# Refining a nanobody against a MarR family regulator

The target is a MarR family EPS-associated transcriptional regulator from Alphaproteobacteria.

Target sequence: MASRREEQQEDIRFRVLRLLTDNPQMSTRDIANAVGISNGAAFYCLSALVEKGLLKLGNFTASTHKGRYAYILTPRGIREKGVLTANFLKRKRNEYDALRREIAALEDEVGISVDE

Starting nanobody, numbered sequentially along the chain: QVQLVETGGGLVQTGGSLRLSCKASGRTLPPIIMGWFRQAPGKERDFVAKIDVGSGYTTYADSVKGRFTISRDNASNMVYLLMNNLKPEDTAVYYCAAIVFPDPDEDDESSYHYWGQGTQVTVSS

The predicted pose of the binder on its target:
Amino acid sequence: MASRREEQQEDIRFRVLRLLTDNPQMSTRDIANAVGISNGAAFYCLSALVEKGLLKLGNFTASTHKGRYAYILTPRGIREKGVLTANFLKRKRNEYDALRREIAALEDEVGISVDE
Amino acid sequence: QVQLVETGGGLVQTGGSLRLSCKASGRTLPPIIMGWFRQAPGKERDFVAKIDVGSGYTTYADSVKGRFTISRDNASNMVYLLMNNLKPEDTAVYYCAAIVFPDPDEDDESSYHYWGQGTQVTVSS
Repeated sequence: MASRREEQQEDIRFRVLRLLTDNPQMSTRDIANAVGISNGAAFYCLSALVEKGLLKLGNFTASTHKGRYAYILTPRGIREKGVLTANFLKRKRNEYDALRREIAALEDEVGISVDE
Repeated sequence: QVQLVETGGGLVQTGGSLRLSCKASGRTLPPIIMGWFRQAPGKERDFVAKIDVGSGYTTYADSVKGRFTISRDNASNMVYLLMNNLKPEDTAVYYCAAIVFPDPDEDDESSYHYWGQGTQVTVSS
């Protein structure tokens, strides 16, 4: 099973892939800000995604002044995003269940204290 | 790993010309912007020129506009800086640099992900 640090890294990959699905022309700085990580961490994440063949940059050379670049999830990247989505949801559900149990226990303590 | 290697530096007289070359090599992260910066002794590193790999669009610092020409050979992954009408104030270490992911501030050195070791250009009076 994944450690807490490994789960955080998976969550970052998921959030980056999700952002780029909807915002394929974001800068590294904008990605870092939106995910809440450093510019260096965003660079490493993007580099790893490209190196693993999950993500690529498409060049749209219609502009006569500047090249246009957009991130494209590869078929492998789309499949990996699906796996990461399922894992992210499972972790969030576990966190929710744990919080629910803690709140219930505190409510019982207050009720026990009040009943007496 | 991307590596940038500059060549073509040297000593030249005022009014002379030099052509700098930069070869980018790397596995999977091809650059989208290639640029040249220079640093004179005791000064900050300054932008000189850049070229967009996809469109071929070029941008120059005001101080070199009309004298310097940046170009790229896509087949060889070579980037060139042709420097004409050189002046003593052009004396500096010239660095090749590359952007591999989009960034809004392509003239700012902080946006460049990879750097060469630099090549010395000395312009004598």

Every structure and binding outcome here is predicted from a computed model of the interface rather than measured.

## CDR3 and CDR1

The first mutant is Asp103Pro + Glu109Pro, both in CDR3. Asp103 forms a salt bridge with target Arg29, while Glu109 has no lasting contact. Per the model, the pair probably enhances recognition of the target, and it replaces the starting nanobody as the baseline. Pro103 only grazes target Ser27, but its neighbour Pro104 now rests against target Arg29. The salt bridge appears dispensable, and the prolines may help by stiffening the loop, though their effects cannot be separated.

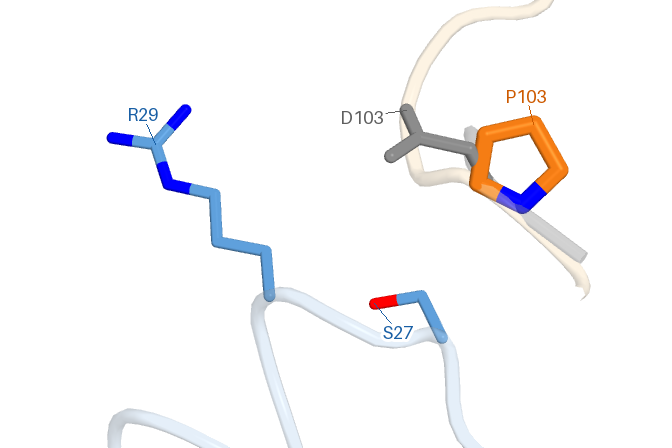
Asp103Pro, with the old side chain in gray, the new one in orange, and target Ser27 and Arg29 in blue. In every panel, a dashed line is a polar contact in that particular model; the description keeps to bonds found in a majority of the models.

Ile32Leu + Ile33Ala alters CDR1. Ile32 lies against target Tyr69 and hydrogen-bonds to it through the backbone, while Ile33 has no steady partner. Here the substitutions sharply lower predicted binding, and the baseline stands. The mutant cannot be placed reliably on the target. Leucine's different branching may spoil the fit, or alanine may leave the loop poorly supported.

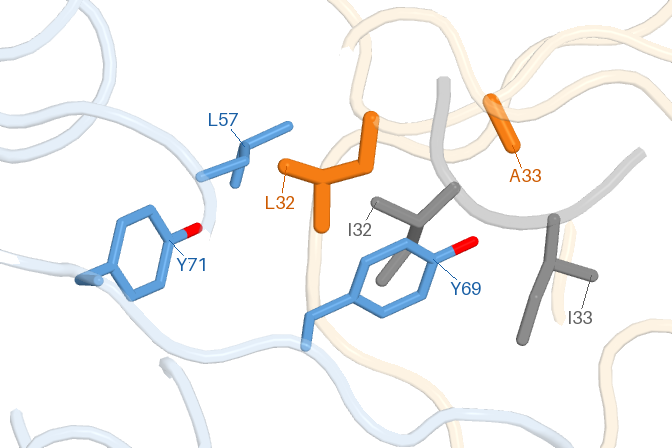
Ile32Leu + Ile33Ala, with target Leu57, Tyr69 and Tyr71.

Pro102Gln + His113Leu changes CDR3. Pro102 sits against target Leu57 and Tyr71 and shares a backbone hydrogen bond with target Thr28, while His113 touches target Phe43. Relative to the baseline, this mutant is predicted to bind far worse and is set aside. No trustworthy arrangement emerges. Both substitutions remove a ring from a hydrophobic contact, so either could be responsible.

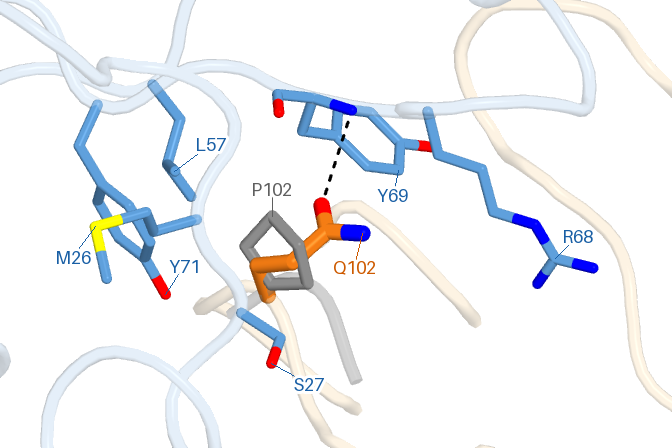
Pro102Gln, with target residues including Met26, Leu57 and Tyr71.

Phe101Tyr + His113Arg also lies in CDR3. Phe101 nestles among target Thr28, Phe43, Leu46, Ser47, Val50, Leu57 and Tyr71, and His113 also meets target Phe43. The predicted binding outcome, compared with the baseline, is a large loss, so neither substitution is kept. The new contacts are too uncertain to read. A hydroxyl may be costly to bury in this largely nonpolar pocket, and charged arginine may be unwelcome beside it.

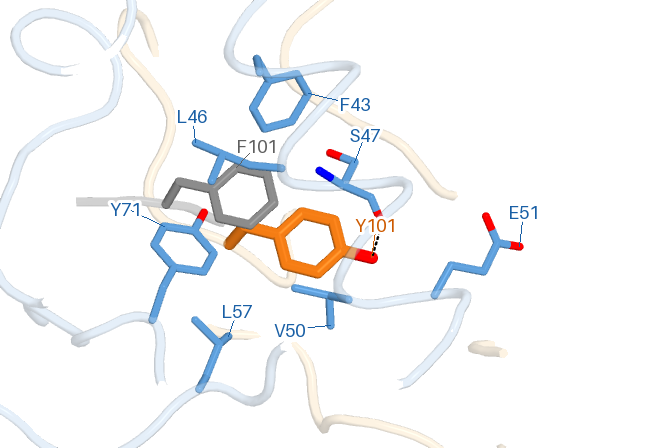
Phe101Tyr, with target residues including Phe43, Leu46, Val50 and Tyr71.

Phe101Pro + Pro104Ser replaces the same pocket residue along with the proline resting on target Arg29. Per the model, the pair probably impairs recognition severely, and the baseline is unchanged. The complex has no dependable geometry. Proline lacks the reach of a phenyl ring and restricts the backbone, a plausible cause that this pair does not isolate.

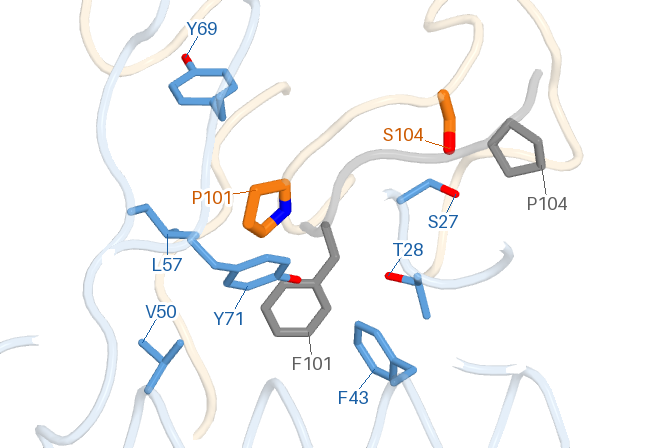
Phe101Pro + Pro104Ser, with target residues including Ser27, Phe43, Val50 and Tyr71.

Pro30Arg changes a CDR1 residue with no persistent target contact. Here the substitution raises predicted binding and joins the baseline. Arg30 finds no steady partner either, so the contacts do not explain the gain. An effect on loop shape or overall charge is possible.

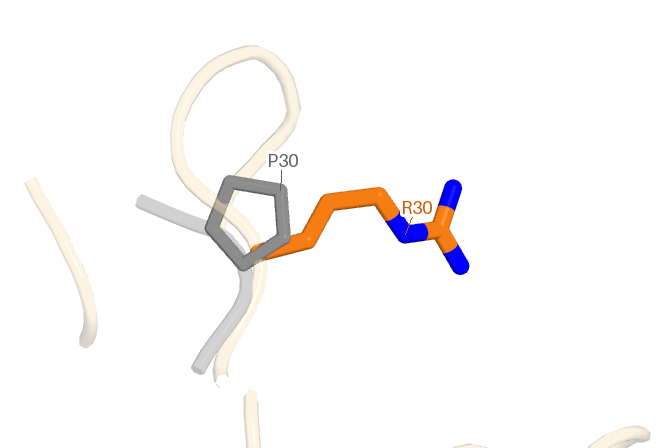
Pro30Arg, with no target residue close enough to be drawn.

## CDR2 and the edges of the interface

Ser55Thr adds a methyl group to a CDR2 residue that brushes target Asn59 and Gly67. Relative to the baseline, the mutant is predicted to bind about the same and is not adopted. Thr55 settles against target Thr61, and the backbone of binder Gln1 gains a hydrogen bond to target Glu51. These contacts seem to bring little net benefit.

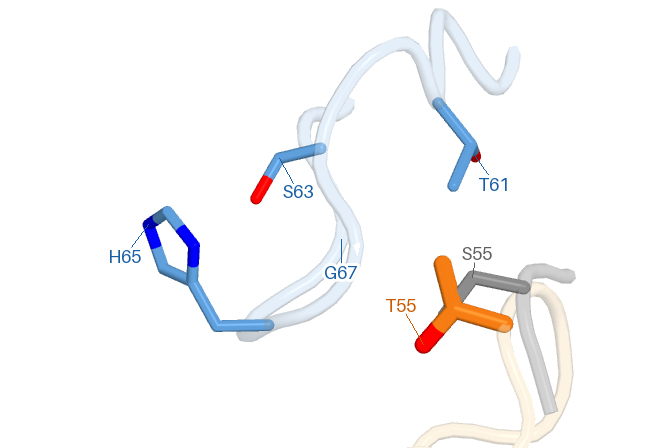
Ser55Thr, with target Thr61, Ser63, His65 and Gly67.

Gly54Asn + Ser110Glu spans CDR2 and CDR3. Gly54 lightly touches target Asn59 and Tyr69, while Ser110 has no regular contact. The predicted outcome against the baseline is a gain in binding, and both substitutions are carried forward. Asn54 lies against target Asn59 and hydrogen-bonds to target Tyr69, which loses its bond to the backbone of binder Ile32. An amide suits these polar partners and may explain the gain, although Glu110 could contribute without any steady contact.

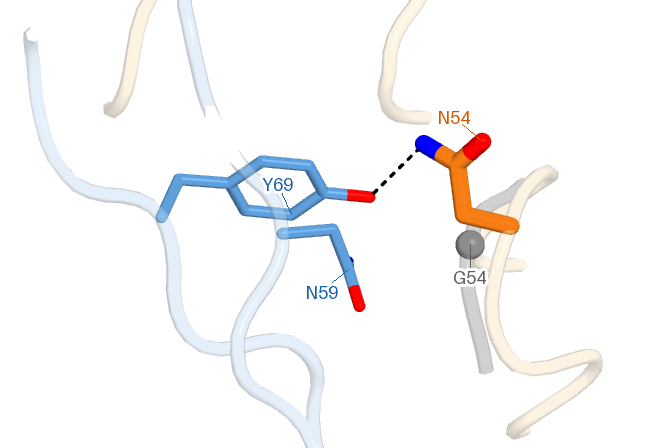
Gly54Asn, with target Asn59 and Tyr69.

In Ser55Thr + Pro103Met, the serine being replaced now rests on target Thr61, and the proline skims target Ser27. Per the model, the pair probably enhances recognition, and it becomes the baseline. Thr55 brushes target Asn59, His65 and Gly67, while Met103 grazes target Ser27 and Thr28. The backbone of binder Pro102 gains a further hydrogen bond to target Thr28. Since Ser55Thr alone makes little difference in the earlier background, methionine may be helping by freeing the CDR3 backbone, but a joint effect remains possible.

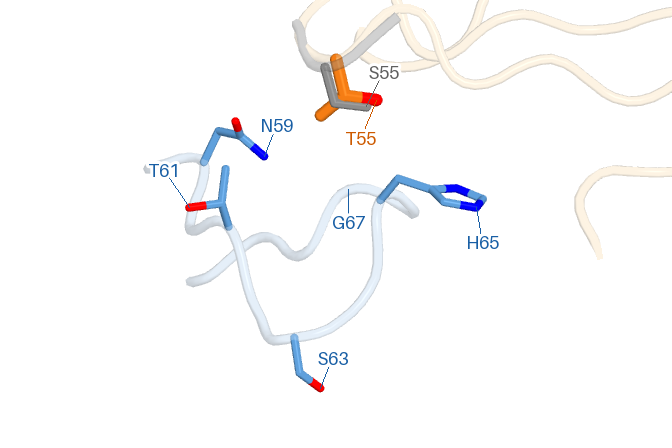
Ser55Thr, with target Asn59, Thr61, Ser63, His65 and Gly67.

## The hydrophobic pocket and its surroundings

Ile32Phe + Phe101Ile exchanges side chains between CDR1 and CDR3. Ile32 touches target Tyr69, and Phe101 contacts target Phe43, Leu46, Ser47, Val50 and Tyr71. Here the exchange greatly lowers predicted binding and is discarded. The model offers no reliable placement. Both positions stay hydrophobic, which suggests that shape matters at one or both.

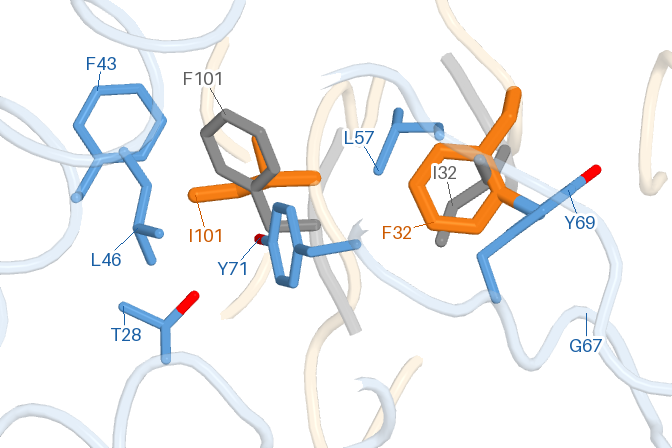
Ile32Phe + Phe101Ile, with target residues including Phe43, Leu46, Tyr69 and Tyr71.

Tyr57Phe + Met103Leu alters a CDR2 ring lying against target His65 and Lys66 and a CDR3 residue just reaching target Ser27 and Thr28. Relative to the baseline, the mutant is expected to bind worse and is not kept. Phe57 retains the ring's contacts and Leu103 presses on target Thr28, but binder Pro102 loses its added hydrogen bond to that threonine. Branched leucine may shift the backbone, though the missing tyrosine hydroxyl could also matter.

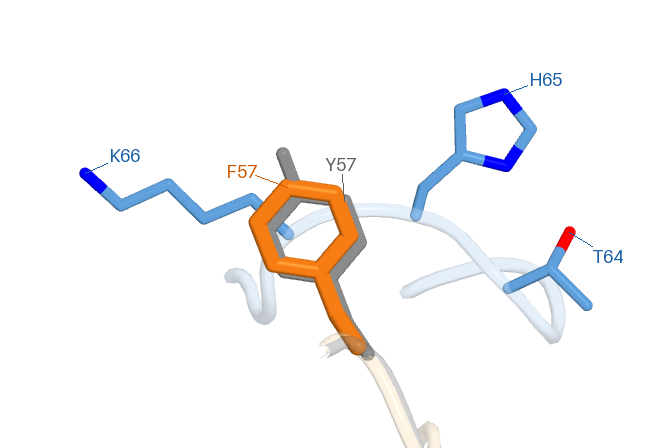
Tyr57Phe, with target Thr64, His65 and Lys66.

Leu29Gly + Pro104His replaces a CDR1 leucine touching target Ser47 and Val50 and the proline on target Arg29. The computed binding outcome is a large loss against the baseline, which stays in place. His104 contacts and hydrogen-bonds to target Ser27 and Asp30, but Gly29 holds no steady contact, and binder Gln1 loses its bond to target Glu51. Losing leucine's nonpolar bulk may cost more than the new polar contacts return.

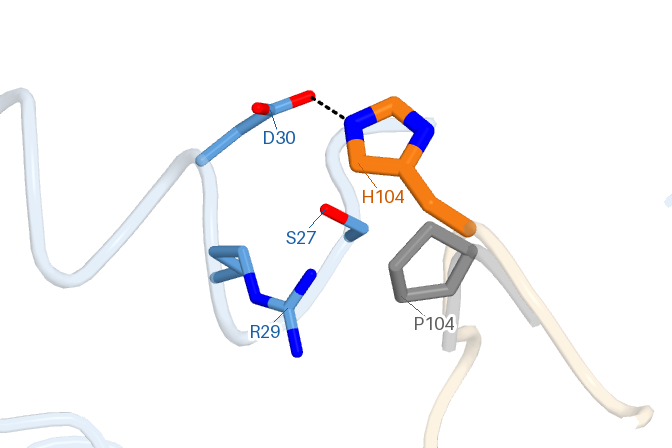
Pro104His, with target Ser27, Arg29 and Asp30.

Thr28Tyr + Asp52Phe changes the binder's own Thr28, which meets target Glu51 from CDR1, and a CDR2 aspartate that touches and hydrogen-bonds to target Tyr69. Per the model, the pair probably impairs recognition greatly, and it is dropped. Tyr28 still meets Glu51, but Phe52 leaves Tyr69 for target Gly67. Binder Gln1 and Pro102 lose hydrogen bonds to target Glu51 and Thr28, respectively. New contacts from binder Asn54, Thr55 and Phe101 to target Tyr69, Gly67 and Leu57 do not compensate. Position 52 may need a small hydrogen-bond acceptor, though Tyr28 could share the blame.

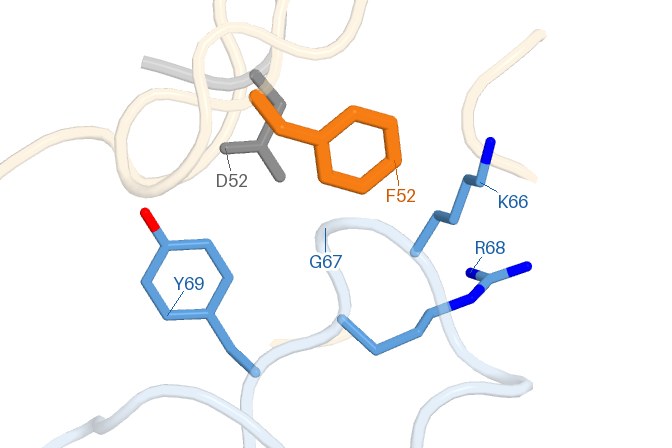
Asp52Phe, with target Lys66, Gly67, Arg68 and Tyr69.

Asn54Tyr + Phe101Leu replaces the amide bonded to target Tyr69 and the ring in the pocket. Here the pair steeply lowers modelled binding, leaving the baseline as it is. Tyr54 lies against target Asn59 and Tyr69 without the hydrogen bond. Leu101 reaches target Phe43, Leu46 and Tyr71 but no longer Ser47 or Val50. Binder Lys50 also approaches the like-charged target Lys66, and binder Gln1 releases target Glu51. An underfilled pocket and poorer polar pairing may both contribute.

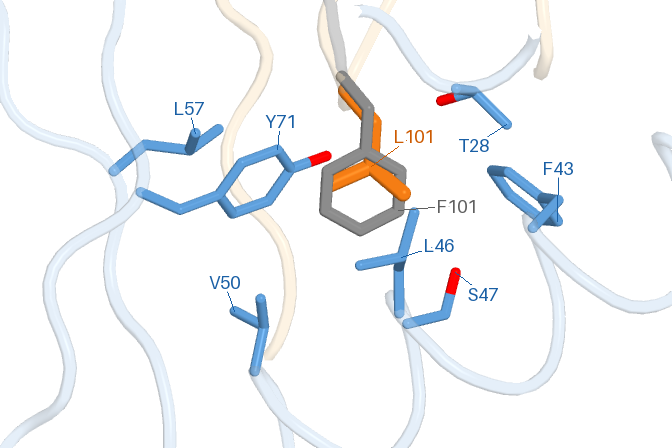
Phe101Leu, with target residues including Phe43, Leu46, Ser47, Val50 and Tyr71.

## The CDR3 prolines and the contacts around target Tyr69

Pro104Ser, on its own, removes the ring resting on target Arg29. Relative to the baseline, the modelled mutant probably binds about the same, so proline stays. Ser104 only skims target Ser27 and Arg29. Binder Thr55 gains a backbone hydrogen bond with target Thr64, while binder Gln1 loses its bond to target Glu51. This tolerance points to Phe101Pro as the likelier cause of the earlier loss with Phe101Pro + Pro104Ser.

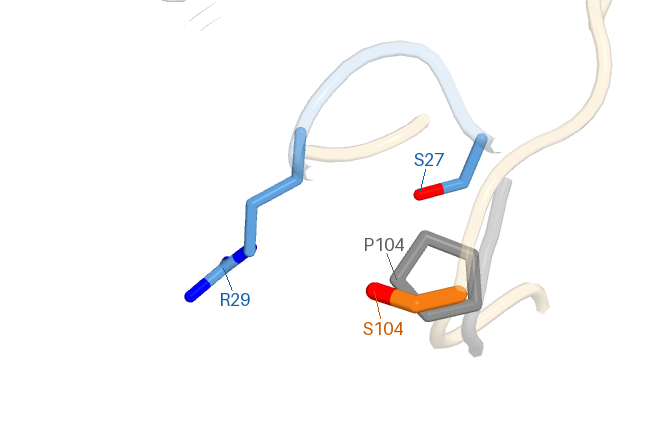
Pro104Ser, with target Ser27 and Arg29.

Ile32Pro + Pro104Tyr changes residues that touch target Tyr69 and Arg29, respectively. With the baseline as the comparison, the predicted binding outcome is a large loss, and neither is retained. Pro32 still touches Tyr69, while Tyr104 meets target Ser27 and hydrogen-bonds to the backbone of target Gln25. Binder Arg27 gains a salt bridge to target Glu51, but binder Thr28 and Leu29 lose their hold on target Glu51, Ser47 and Val50. Binder Thr55 meets target Ser63, and binder Lys50 nears target Lys66. The pattern suggests that proline reshapes CDR1, although the bulky tyrosine may also shift the binder.

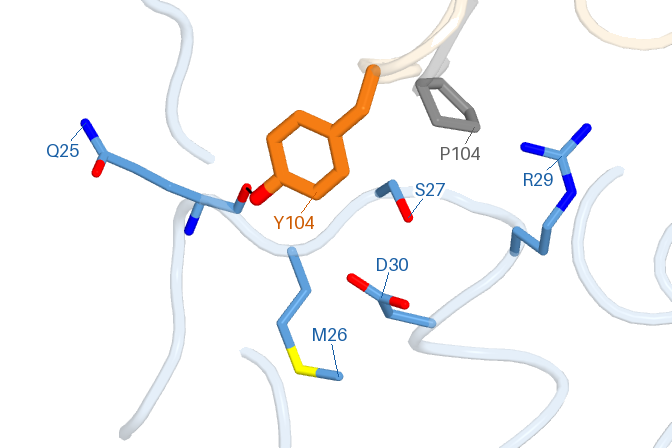
Pro104Tyr, with target Gln25, Met26, Ser27, Arg29 and Asp30.

Pro102Tyr replaces the proline that fits against target Leu57 and Tyr71 and hydrogen-bonds through its backbone to target Thr28. Per the model, this substitution probably impairs recognition severely, and the baseline holds. Tyr102 contacts target Met26 and Ser27 instead, keeping only the backbone-to-backbone bond with Thr28, and binder Pro104 leaves target Arg29. Proline's compact ring likely supplies both nonpolar fit and loop shape, consistent with the earlier mutant containing Gln102.

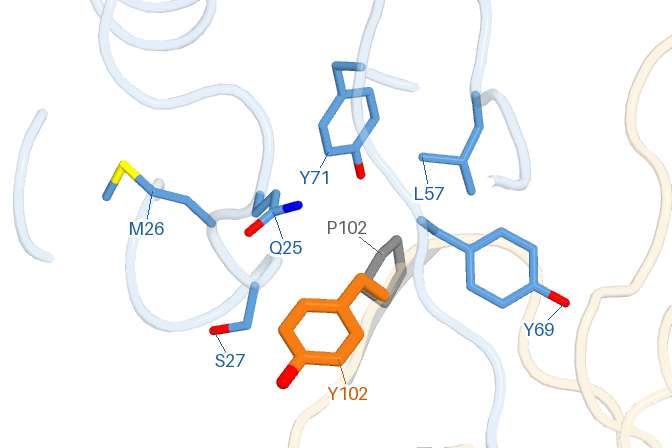
Pro102Tyr, with target residues including Met26, Ser27, Leu57 and Tyr71.

Ile32Pro + Asn54Arg alters both a nonpolar contact and a hydrogen bond to target Tyr69. Here the pair lowers predicted binding by a wide margin and is rejected. No convincing bound structure results, so the cause is uncertain. Proline may distort CDR1, and arginine may be too long to replace the amide.

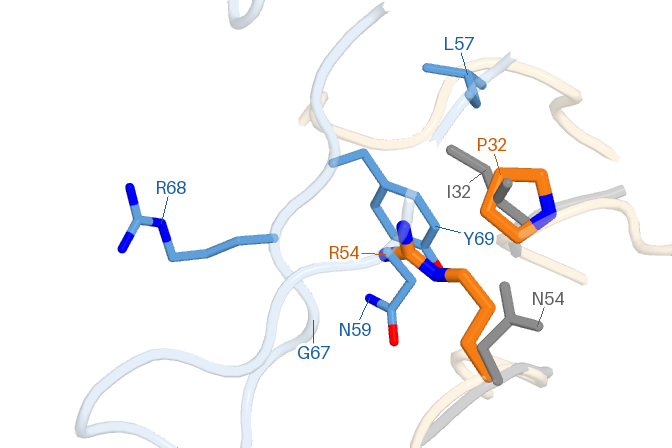
Ile32Pro + Asn54Arg laid onto the baseline's pose, with target Leu57, Asn59, Gly67, Arg68 and Tyr69.

## The interface as a whole

The best design carries Pro30Arg + Gly54Asn + Ser55Thr + Asp103Met + Glu109Pro + Ser110Glu. It is predicted to bind far better than the starting nanobody, with moderate confidence in the modelled interface.

Final sequence: QVQLVETGGGLVQTGGSLRLSCKASGRTLRPIIMGWFRQAPGKERDFVAKIDVNTGYTTYADSVKGRFTISRDNASNMVYLLMNNLKPEDTAVYYCAAIVFPMPDEDDPESYHYWGQGTQVTVSS

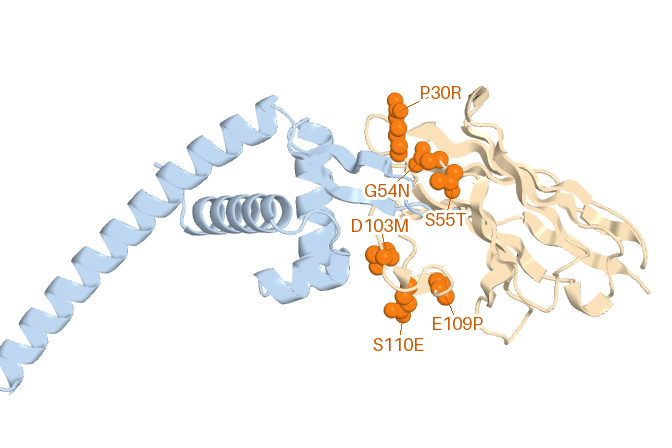
The final complex, with the target in pale blue, the binder in pale orange, and side chains that differ from the start as orange spheres.

The predictions favor a binder built around phenylalanine at 101, filling the pocket lined by target Phe43, Leu46, Val50 and Tyr71, and proline at 102, fitting against target Leu57 and Tyr71 while its backbone bonds to target Thr28. Binder Val100, His113 and Tyr114 gather around target Phe43. Target Tyr69 appears best served by isoleucine at 32 and small hydrogen-bonding side chains at 52 and 54. On the flanks, binder Leu29 covers target Ser47 and Val50, and binder Tyr57 lies against target His65 and Lys66. Of these preferences, only Pro102 is isolated by a single substitution.

There is more freedom at the binder's margins, where the predictions favor arginine over proline at 30, need no salt bridge from 103, and tolerate threonine at 55 and serine at 104. They disfavor mutants that replace Phe101, Pro102 or Ile32, strip the side chain from 29, or put bulky residues at 52 or 54, even when new contacts appear elsewhere.